Changing a nanobody against methionine–tRNA ligase

The target is methionine–tRNA ligase.

Target sequence: MPEEASYKDFKKLDIRIGTIKICEKVEGSDKLYRLKVDCGEDELRQILSSLVDYYSAEELVGKVIPVIVNLKPAKIFGEMSYGMLLAAEIDDKCVLLTTDKPIENGAKIT

Starting nanobody, numbered sequentially along the chain: QVQLQESGGGLVQAGGSLRLSCAASGNTDSIYSMGWYRQAPGKEREFVAAIAWANMIKYADSVKGRFTISRDNAKNTVYLQMNSLKPEDTAVYYCASNEGEYWGQGTQVTVSS

The predicted pose of the binder on its target:
């Protein structure tokens, strides 16, 4: 059985709604996009994500998605990533999560 | 501090397979990626494969289709399955965390023709 998480564990994550504004393939990688995401902040947030096999760049631009914004920055394959998108995976499918109704970028997920 | 321990190296004939393991211990919560590099005698250390958060995976072109990286998060262990080995794959293989913040001691892989 998996270890149980406390409500305090959940509260450590800061998860916000963001809109993907820019999506470019990472040079030298078959599978990575560099995303620039509007999370309601003064600057777009750069996030790396392994979505090339599942989404075109055109499909991704404009998508509204949940973003974990308080992960420690990480250098991944030579590029800095300042967050993580949430996706559902089963077998060889990977599907992004989105909002049911319109809501502003920066809205907090609880 | 993170400690990385490789295992699974050895001598194998061309066309054969080996599976390398790298177990991480210590402050493993700080690890966001683990990967493999290799160094042949007289050559610079080169990237082989890595796996990062959300299963972000990258391979060097020279090993695509032959090598597979995988992870067991419960054991803090990363594996490199090496199939269709060639003599040019002969090298010391090093495990690294976070693209080189910490390194293992290395394990020798020797592929004879």
């Amino acid at each position: 059985m998996p270890e149980e998480a406390s409500y305090k564990d959940f509260k450590k994550l800061d998860i916000r709604i963001g809109t993907i504004k820019i999506c470019e393939k990472v040079e030298g990688s078959d599978k990575l996009y560099r995303l620039k995401v509007d999370c309601g902040e003064d600057e777009l947030r750069q996030i790396l994500s392994s979505l090339v096999d599942y989404y075109s760049a055109e499909e991704l631009v404009g998508k509204v998605i949940p973003v974990i914004v308080n992960l420690k920055p990480a250098k991944i394959f030579g590029e800095m990533s300042y967050g993580m998108l949430l996706a559902a995976e089963i077998d060889d499918k990977c599907v992004l999560l989105t909002t049911d109704k319109p809501i502003e970028n920066g809205a907090k997920i609880t | 501090q993170v400690q990385l321990q490789e295992s699974g190296g050895g001598l194998v004939q061309a066309g054969g397979s080996l599976r390398l393991s790298c177990a991480a211990s210590g402050n493993t919560d700080s690890i966001y990626s683990m990967g493999w590099y290799r160094q042949a005698p007289g050559k610079e250390r080169e990237f082989v494969a890595a796996i990062a958060w959300a299963n972000m995976i990258k391979y060097a072109d020279s090993v695509k289709g032959r090598f597979t990286i995988s992870r067991d998060n419960a054991k803090n262990t990363v594996y490199l399955q090496m199939n269709s080995l060639k003599p040019e794959d002969t090298a010391v293989y090093y495990c690294a965390s976070n693209e080189g913040e910490y390194w293992g001691q290395g394990t020798q892989v020797t592929v004879s023709s």

All structures and binding outcomes here are computed, and none is measured.

Step 1. Changing N to R at position 55, I to L at position 57 and E to D at position 99 in the binder produces looser predicted binding than the starting baseline. Binder N55 and I57, in CDR2, only graze the target, whereas E99, in CDR3, rests against target I76 and F77 and hydrogen-bonds to the backbone of F77 and G78. The shorter aspartate may not reach that backbone, but the variant cannot be placed reliably, and no single change can be blamed.

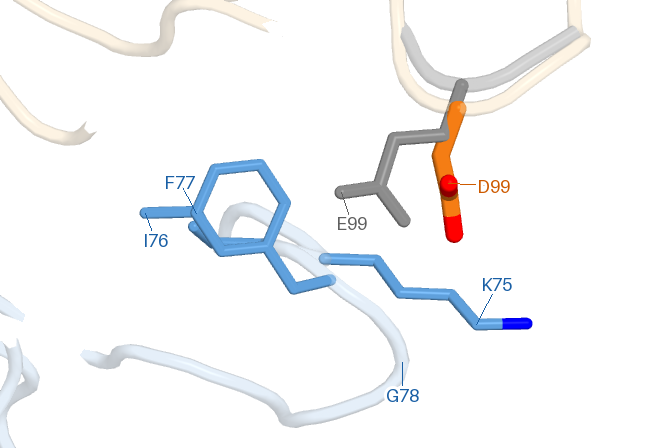
E to D at position 99, with the old side chain gray, the new one orange, and target K75, I76, F77 and G78 blue. Dashes in these pictures mark polar contacts in a single prediction; the discussion ignores those that don't recur across predictions.

Step 2. The binder is changed from Y to R at position 32, A to M at position 52 and K to R at position 58, and predicted binding is impaired. In the baseline, Y32 of CDR1 lies against target A74, while in CDR2, A52 brushes target I76 and K58 meets target F77. The new contacts are uncertain, and the three effects cannot be separated.

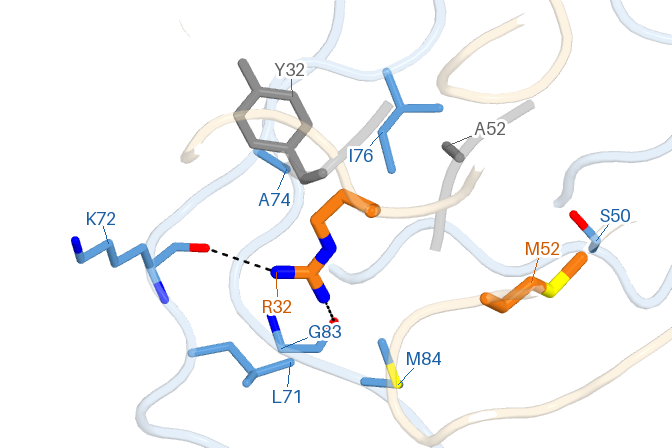
Y to R at position 32 and A to M at position 52, with target residues including L71, A74, I76 and M84.

Step 3. Here is what E to L at position 99 does to this binder: it lowers predicted affinity. The model gives no dependable arrangement for the complex. Leucine cannot make glutamate's side-chain hydrogen bonds to the backbone of target F77 and G78, which is a plausible cause.

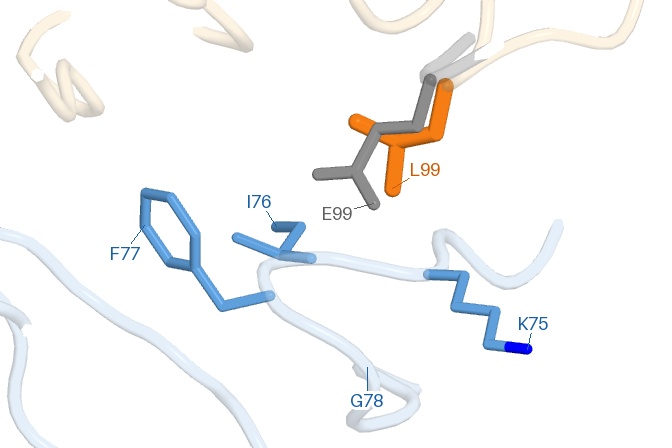
E to L at position 99, beside target K75, I76, F77 and G78.

Step 4. There is reason to expect that Y to W at position 32 makes binding weaker. Tyrosine sits against the small target residue A74, where a larger ring system may not fit. Crowding is only an inference, since the placement of the variant is unresolved.

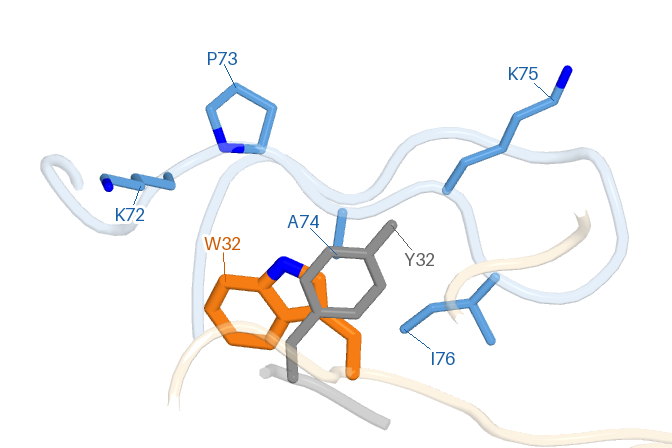
Y to W at position 32, with target K72 through I76.

Step 5. In silico, Y to V at position 32 should leave affinity about the same. Valine keeps the contact with target A74 and adds I76. Elsewhere, binder A52 gains target F77 while binder E99 loses target I76. A smaller nonpolar side chain apparently serves here, but without an advantage the baseline keeps tyrosine.

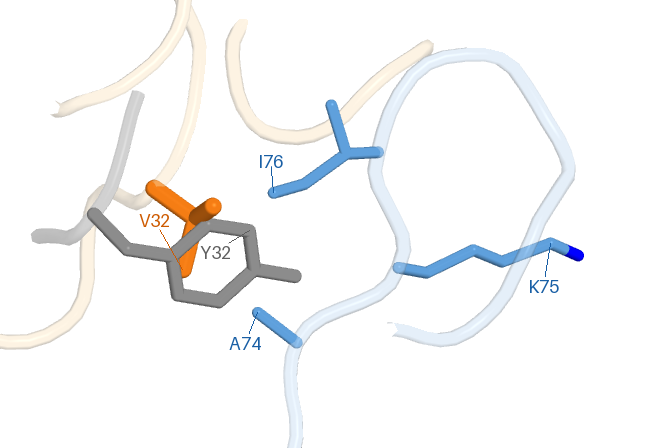
Y to V at position 32, with target A74, K75 and I76.

Step 6. On this prediction, E to W at position 99 would make binding weaker. No trustworthy geometry emerges for the variant. Tryptophan offers ample nonpolar surface for target I76 and F77, but it lacks the carboxylate that accepts hydrogen bonds from the target backbone, and bulk appears to be no substitute.

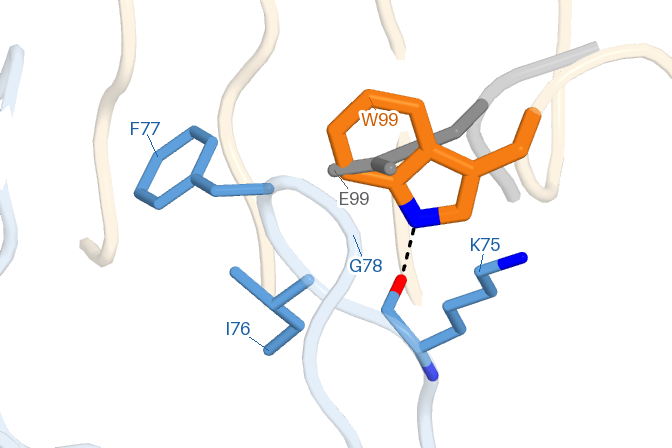
E to W at position 99, near target K75 through G78.

Step 7. Changing N to E at position 55 produces looser predicted binding than the baseline. The asparagine makes only glancing contact with target S50 and E89. A negative charge near E89 could be repelled, although the modelled complex is too uncertain to show this.

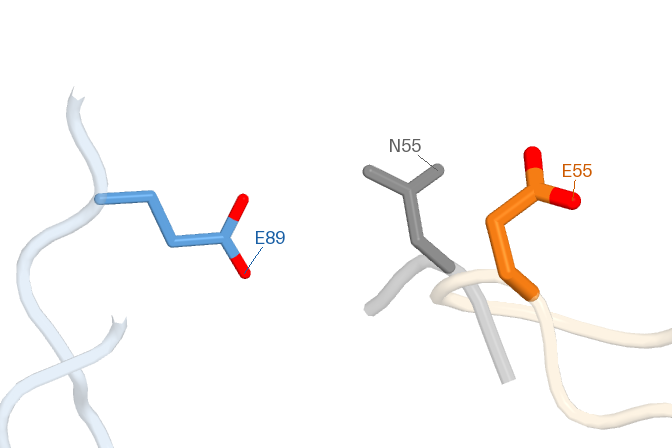
N to E at position 55, beside target E89.

Step 8. The binder is changed from A to G at position 52, and what follows is impairment of predicted binding. Alanine only skims target I76, and the variant has no clear binding position, so the contacts do not explain the result. Glycine may make CDR2 too flexible.

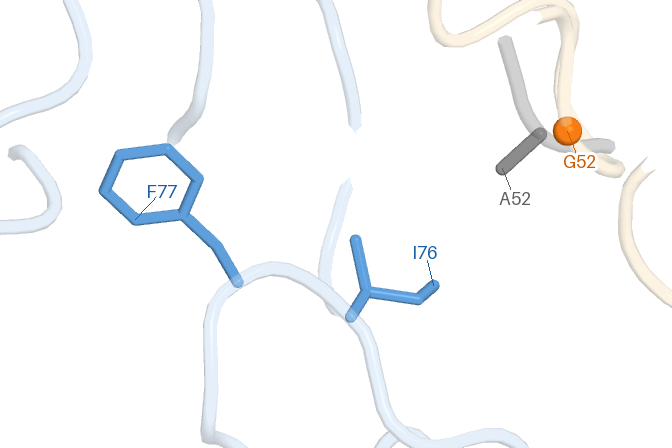
A to G at position 52, with target I76 and F77.

Step 9. Changing E to I at position 99 lowers this binder's computed affinity. Its contacts cannot be assigned with confidence. Like leucine and tryptophan, isoleucine removes both the charge and the oxygens that engage the backbone of target F77 and G78, suggesting that this site needs more than hydrophobic contact.

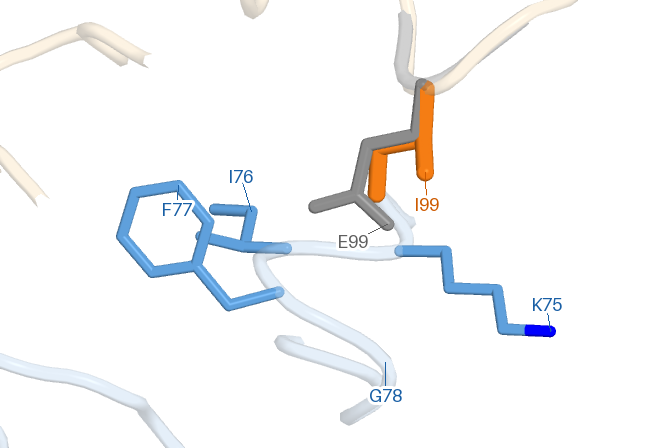
E to I at position 99, with the variant laid onto the baseline's pose beside target K75 through G78.

Step 10. Together, Y to F at position 32, K to Y at position 58 and E to D at position 99 are expected to make binding weaker. The original residues touch target A74, I76 and F77, but where their replacements lie is unclear. Aspartate at position 99 also appears in step 1, which makes it a suspect, though neither step isolates it.

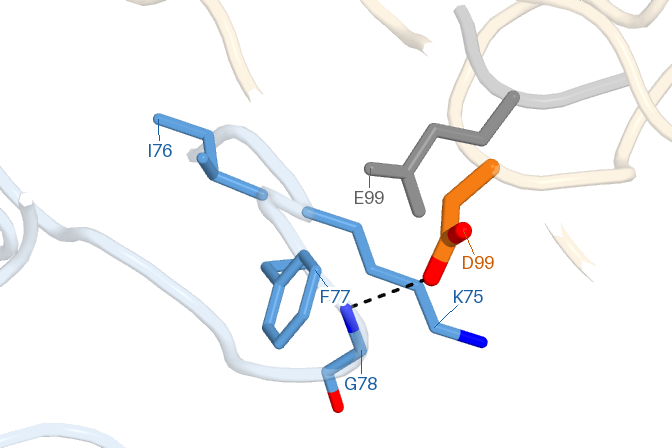
E to D at position 99, with target K75, I76, F77 and G78.

Step 11. In silico, W to R at position 53 should not appreciably alter affinity. This CDR2 tryptophan lies against target L71 and M84. Arginine gives up that packing for a hydrogen bond to the backbone of target G83, and binder Y32 picks up target K75. The trade seems roughly even, and the baseline remains the starting design.

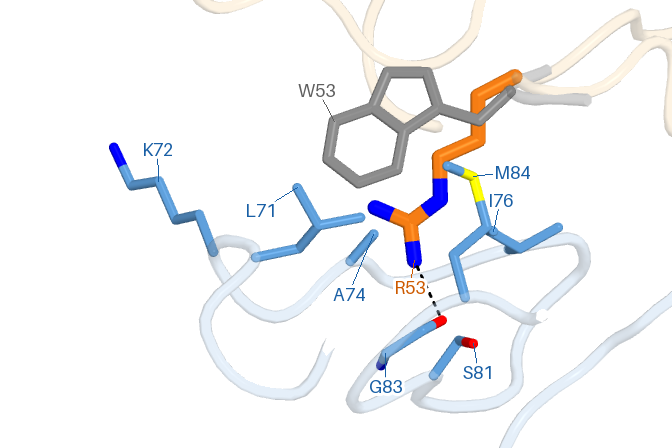
W to R at position 53, with target residues including L71, G83 and M84.

Step 12. On this prediction, Y to M at position 32, A to V at position 50 and I to T at position 57 would make binding weaker. In the baseline, Y32 meets target A74, A50 of CDR2 meets target F77, and I57 lightly touches target K31 and F77. With no reliable structure for the variant, the loss cannot be traced to one change.

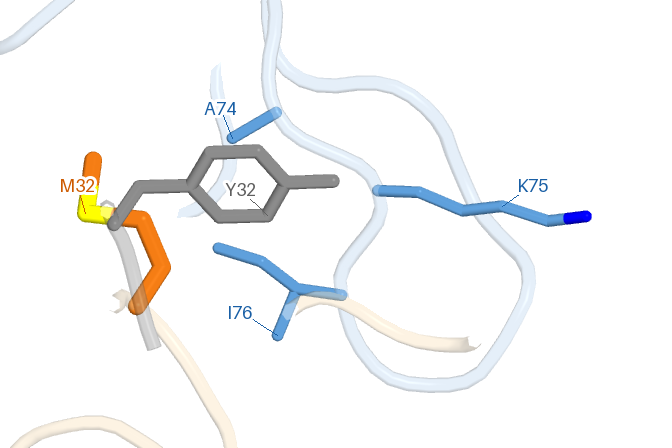
Y to M at position 32, near target A74, K75 and I76.

Step 13. Compared with the baseline, M to Q at position 56 produces looser modelled binding. This CDR2 methionine nestles among target L32, L48, S49 and I76, a largely nonpolar group. Glutamine is similar in length, but burying its amide probably carries a cost in lost hydration. Its actual placement is uncertain.

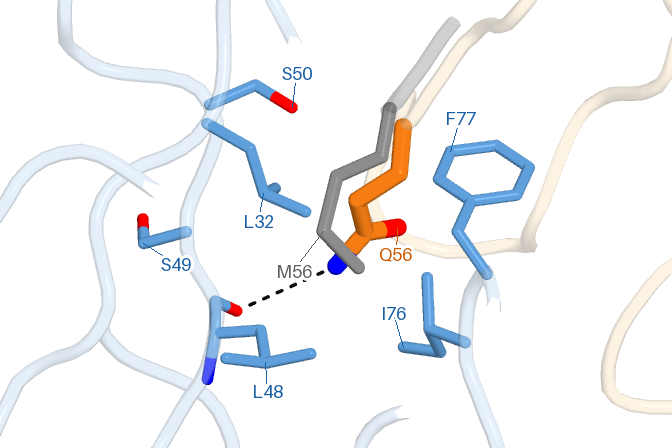
M to Q at position 56, with target residues including L32, L48, S49 and I76.

Step 14. The binder is changed from K to Y at position 58, and predicted binding is enhanced. Lysine contacts only target F77, whereas tyrosine spreads across target L32, I76 and F77 and hydrogen-bonds to the F77 backbone. Target F77 also gains binder framework residue F47 as a partner while losing binder A50. An aromatic ring seems well suited to this hydrophobic patch, a benefit that was hidden among the other changes of step 10. Y58 enters the baseline.

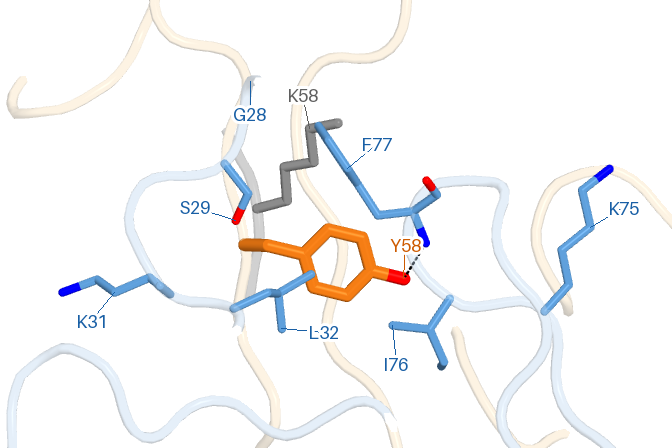
K to Y at position 58, with target residues including L32, I76 and F77.

Step 15. Here is what W to Y at position 53 does: it raises predicted affinity. In the current baseline, tryptophan touches target L71, A74 and M84, and tyrosine retains A74 and M84. No added contact explains the gain, although the smaller ring may fit more comfortably. Y53 is carried forward with Y58.

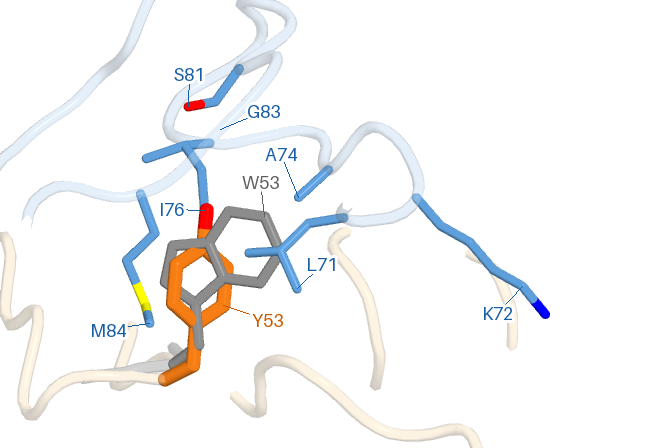
W to Y at position 53, with target residues including L71, A74 and M84.

Step 16. There is reason to expect that N to R at position 55, I to W at position 57 and Y to R at position 59, all in CDR2, make binding stronger. At position 55, a hydrogen bond to target E89 becomes a salt bridge. Binder W57 lies against target K31, which isoleucine hardly reached. Binder R59 keeps tyrosine's packing with target D30 and adds a salt bridge to it, despite the like charge of target K31 nearby. Binder framework residue D61 also gains contacts with target G28 and S29. Charge pairing probably helps, but the gain belongs to the group, and all three changes join the baseline.

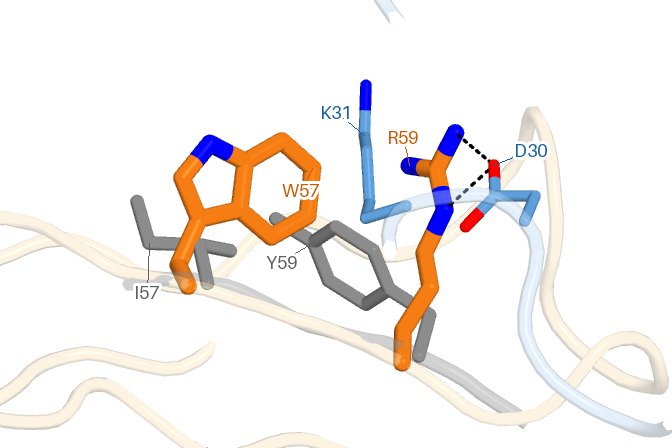
Y to R at position 59 and I to W at position 57, with target D30 and K31.

Step 17. In silico, E to Q at position 99 should lower affinity sharply. Glutamine keeps the hydrogen bonds to the backbone of target F77 and G78 and still touches K75 and I76, though it loses packing with F77. These modest differences hardly explain so large a drop. The charge itself may matter, since a carboxylate accepts stronger hydrogen bonds than an amide and could be attracted to target K75.

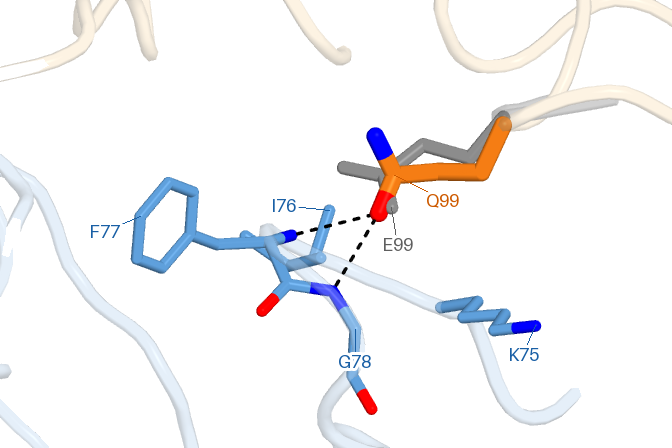
E to Q at position 99, beside target K75 through G78.

Step 18. On this prediction, Y to R at position 32, Y to L at position 53 and Y to A at position 58 would make binding much weaker. Binder R32 loses target A74 and hydrogen-bonds to the backbone of target P73 instead of K75. Binder L53 keeps target M84 but loses L71, and binder A58 keeps target F77 but loses L32 and I76. Step 14 makes the loss of the Y58 ring a likely contributor, though its share is unknown.

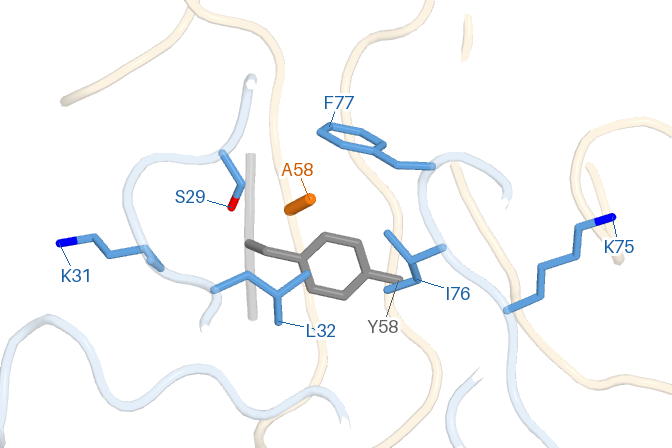
Y to A at position 58, with target residues including L32, I76 and F77.

Step 19. Changing R to V at position 59 produces far looser predicted binding than the baseline. Valine hydrogen-bonds to target D30 through its backbone but loses arginine's salt bridge and packing there. Binder D61 also loses contacts with target S29 and D30. This single change suggests that pairing with D30 outweighs any repulsion from target K31, and the baseline keeps arginine.

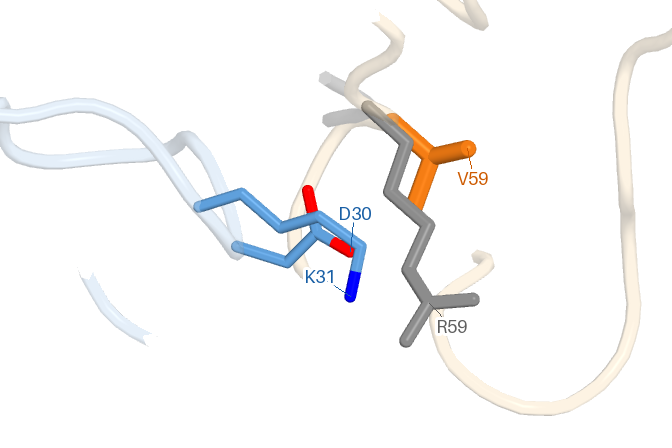
R to V at position 59, with target D30 and K31.

The best design is the baseline reached in step 16, carrying Y53, R55, W57, Y58 and R59. It is predicted to bind far better than the starting design, and its interface is modelled with confidence.

Final sequence: QVQLQESGGGLVQAGGSLRLSCAASGNTDSIYSMGWYRQAPGKEREFVAAIAYARMWYRADSVKGRFTISRDNAKNTVYLQMNSLKPEDTAVYYCASNEGEYWGQGTQVTVSS

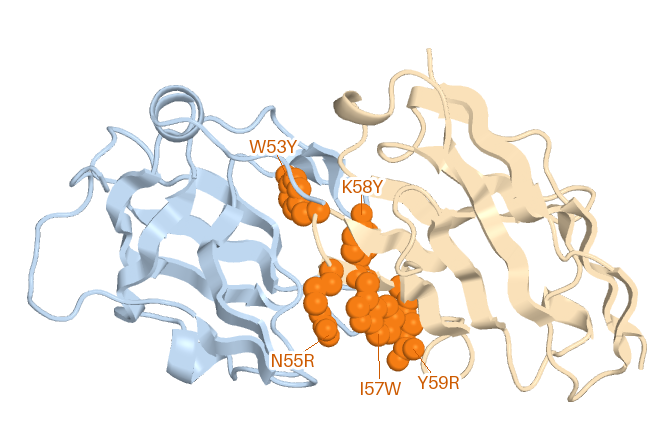
The whole final complex, with the target pale blue, the binder pale orange and side chains that differ from the start as orange spheres.

The predictions favor a binder that covers the target's hydrophobic surface around I76 and F77 and pairs with the polar groups nearby. Binder Y58 and M56 supply aromatic and flexible nonpolar side chains for that surface, supported by framework F47. Binder position 99 favors glutamate, directed at the backbone of target F77 and G78. Position 53 does best with tyrosine against target L71 and M84, while position 32 accepts tyrosine or, in the starting design, valine against target A74. Arginine at position 59 suits target D30. Arginine at position 55, facing target E89, and tryptophan at position 57, against target K31, also fit, although neither is tested alone.

The predictions disfavor neutral or hydrophobic replacements for binder E99, even the closely similar glutamine. They also argue against tryptophan at position 32, glycine at 52, glutamate at 55, glutamine at 56 and valine at 59, and against giving up the aromatic rings at positions 32, 53 and 58 together.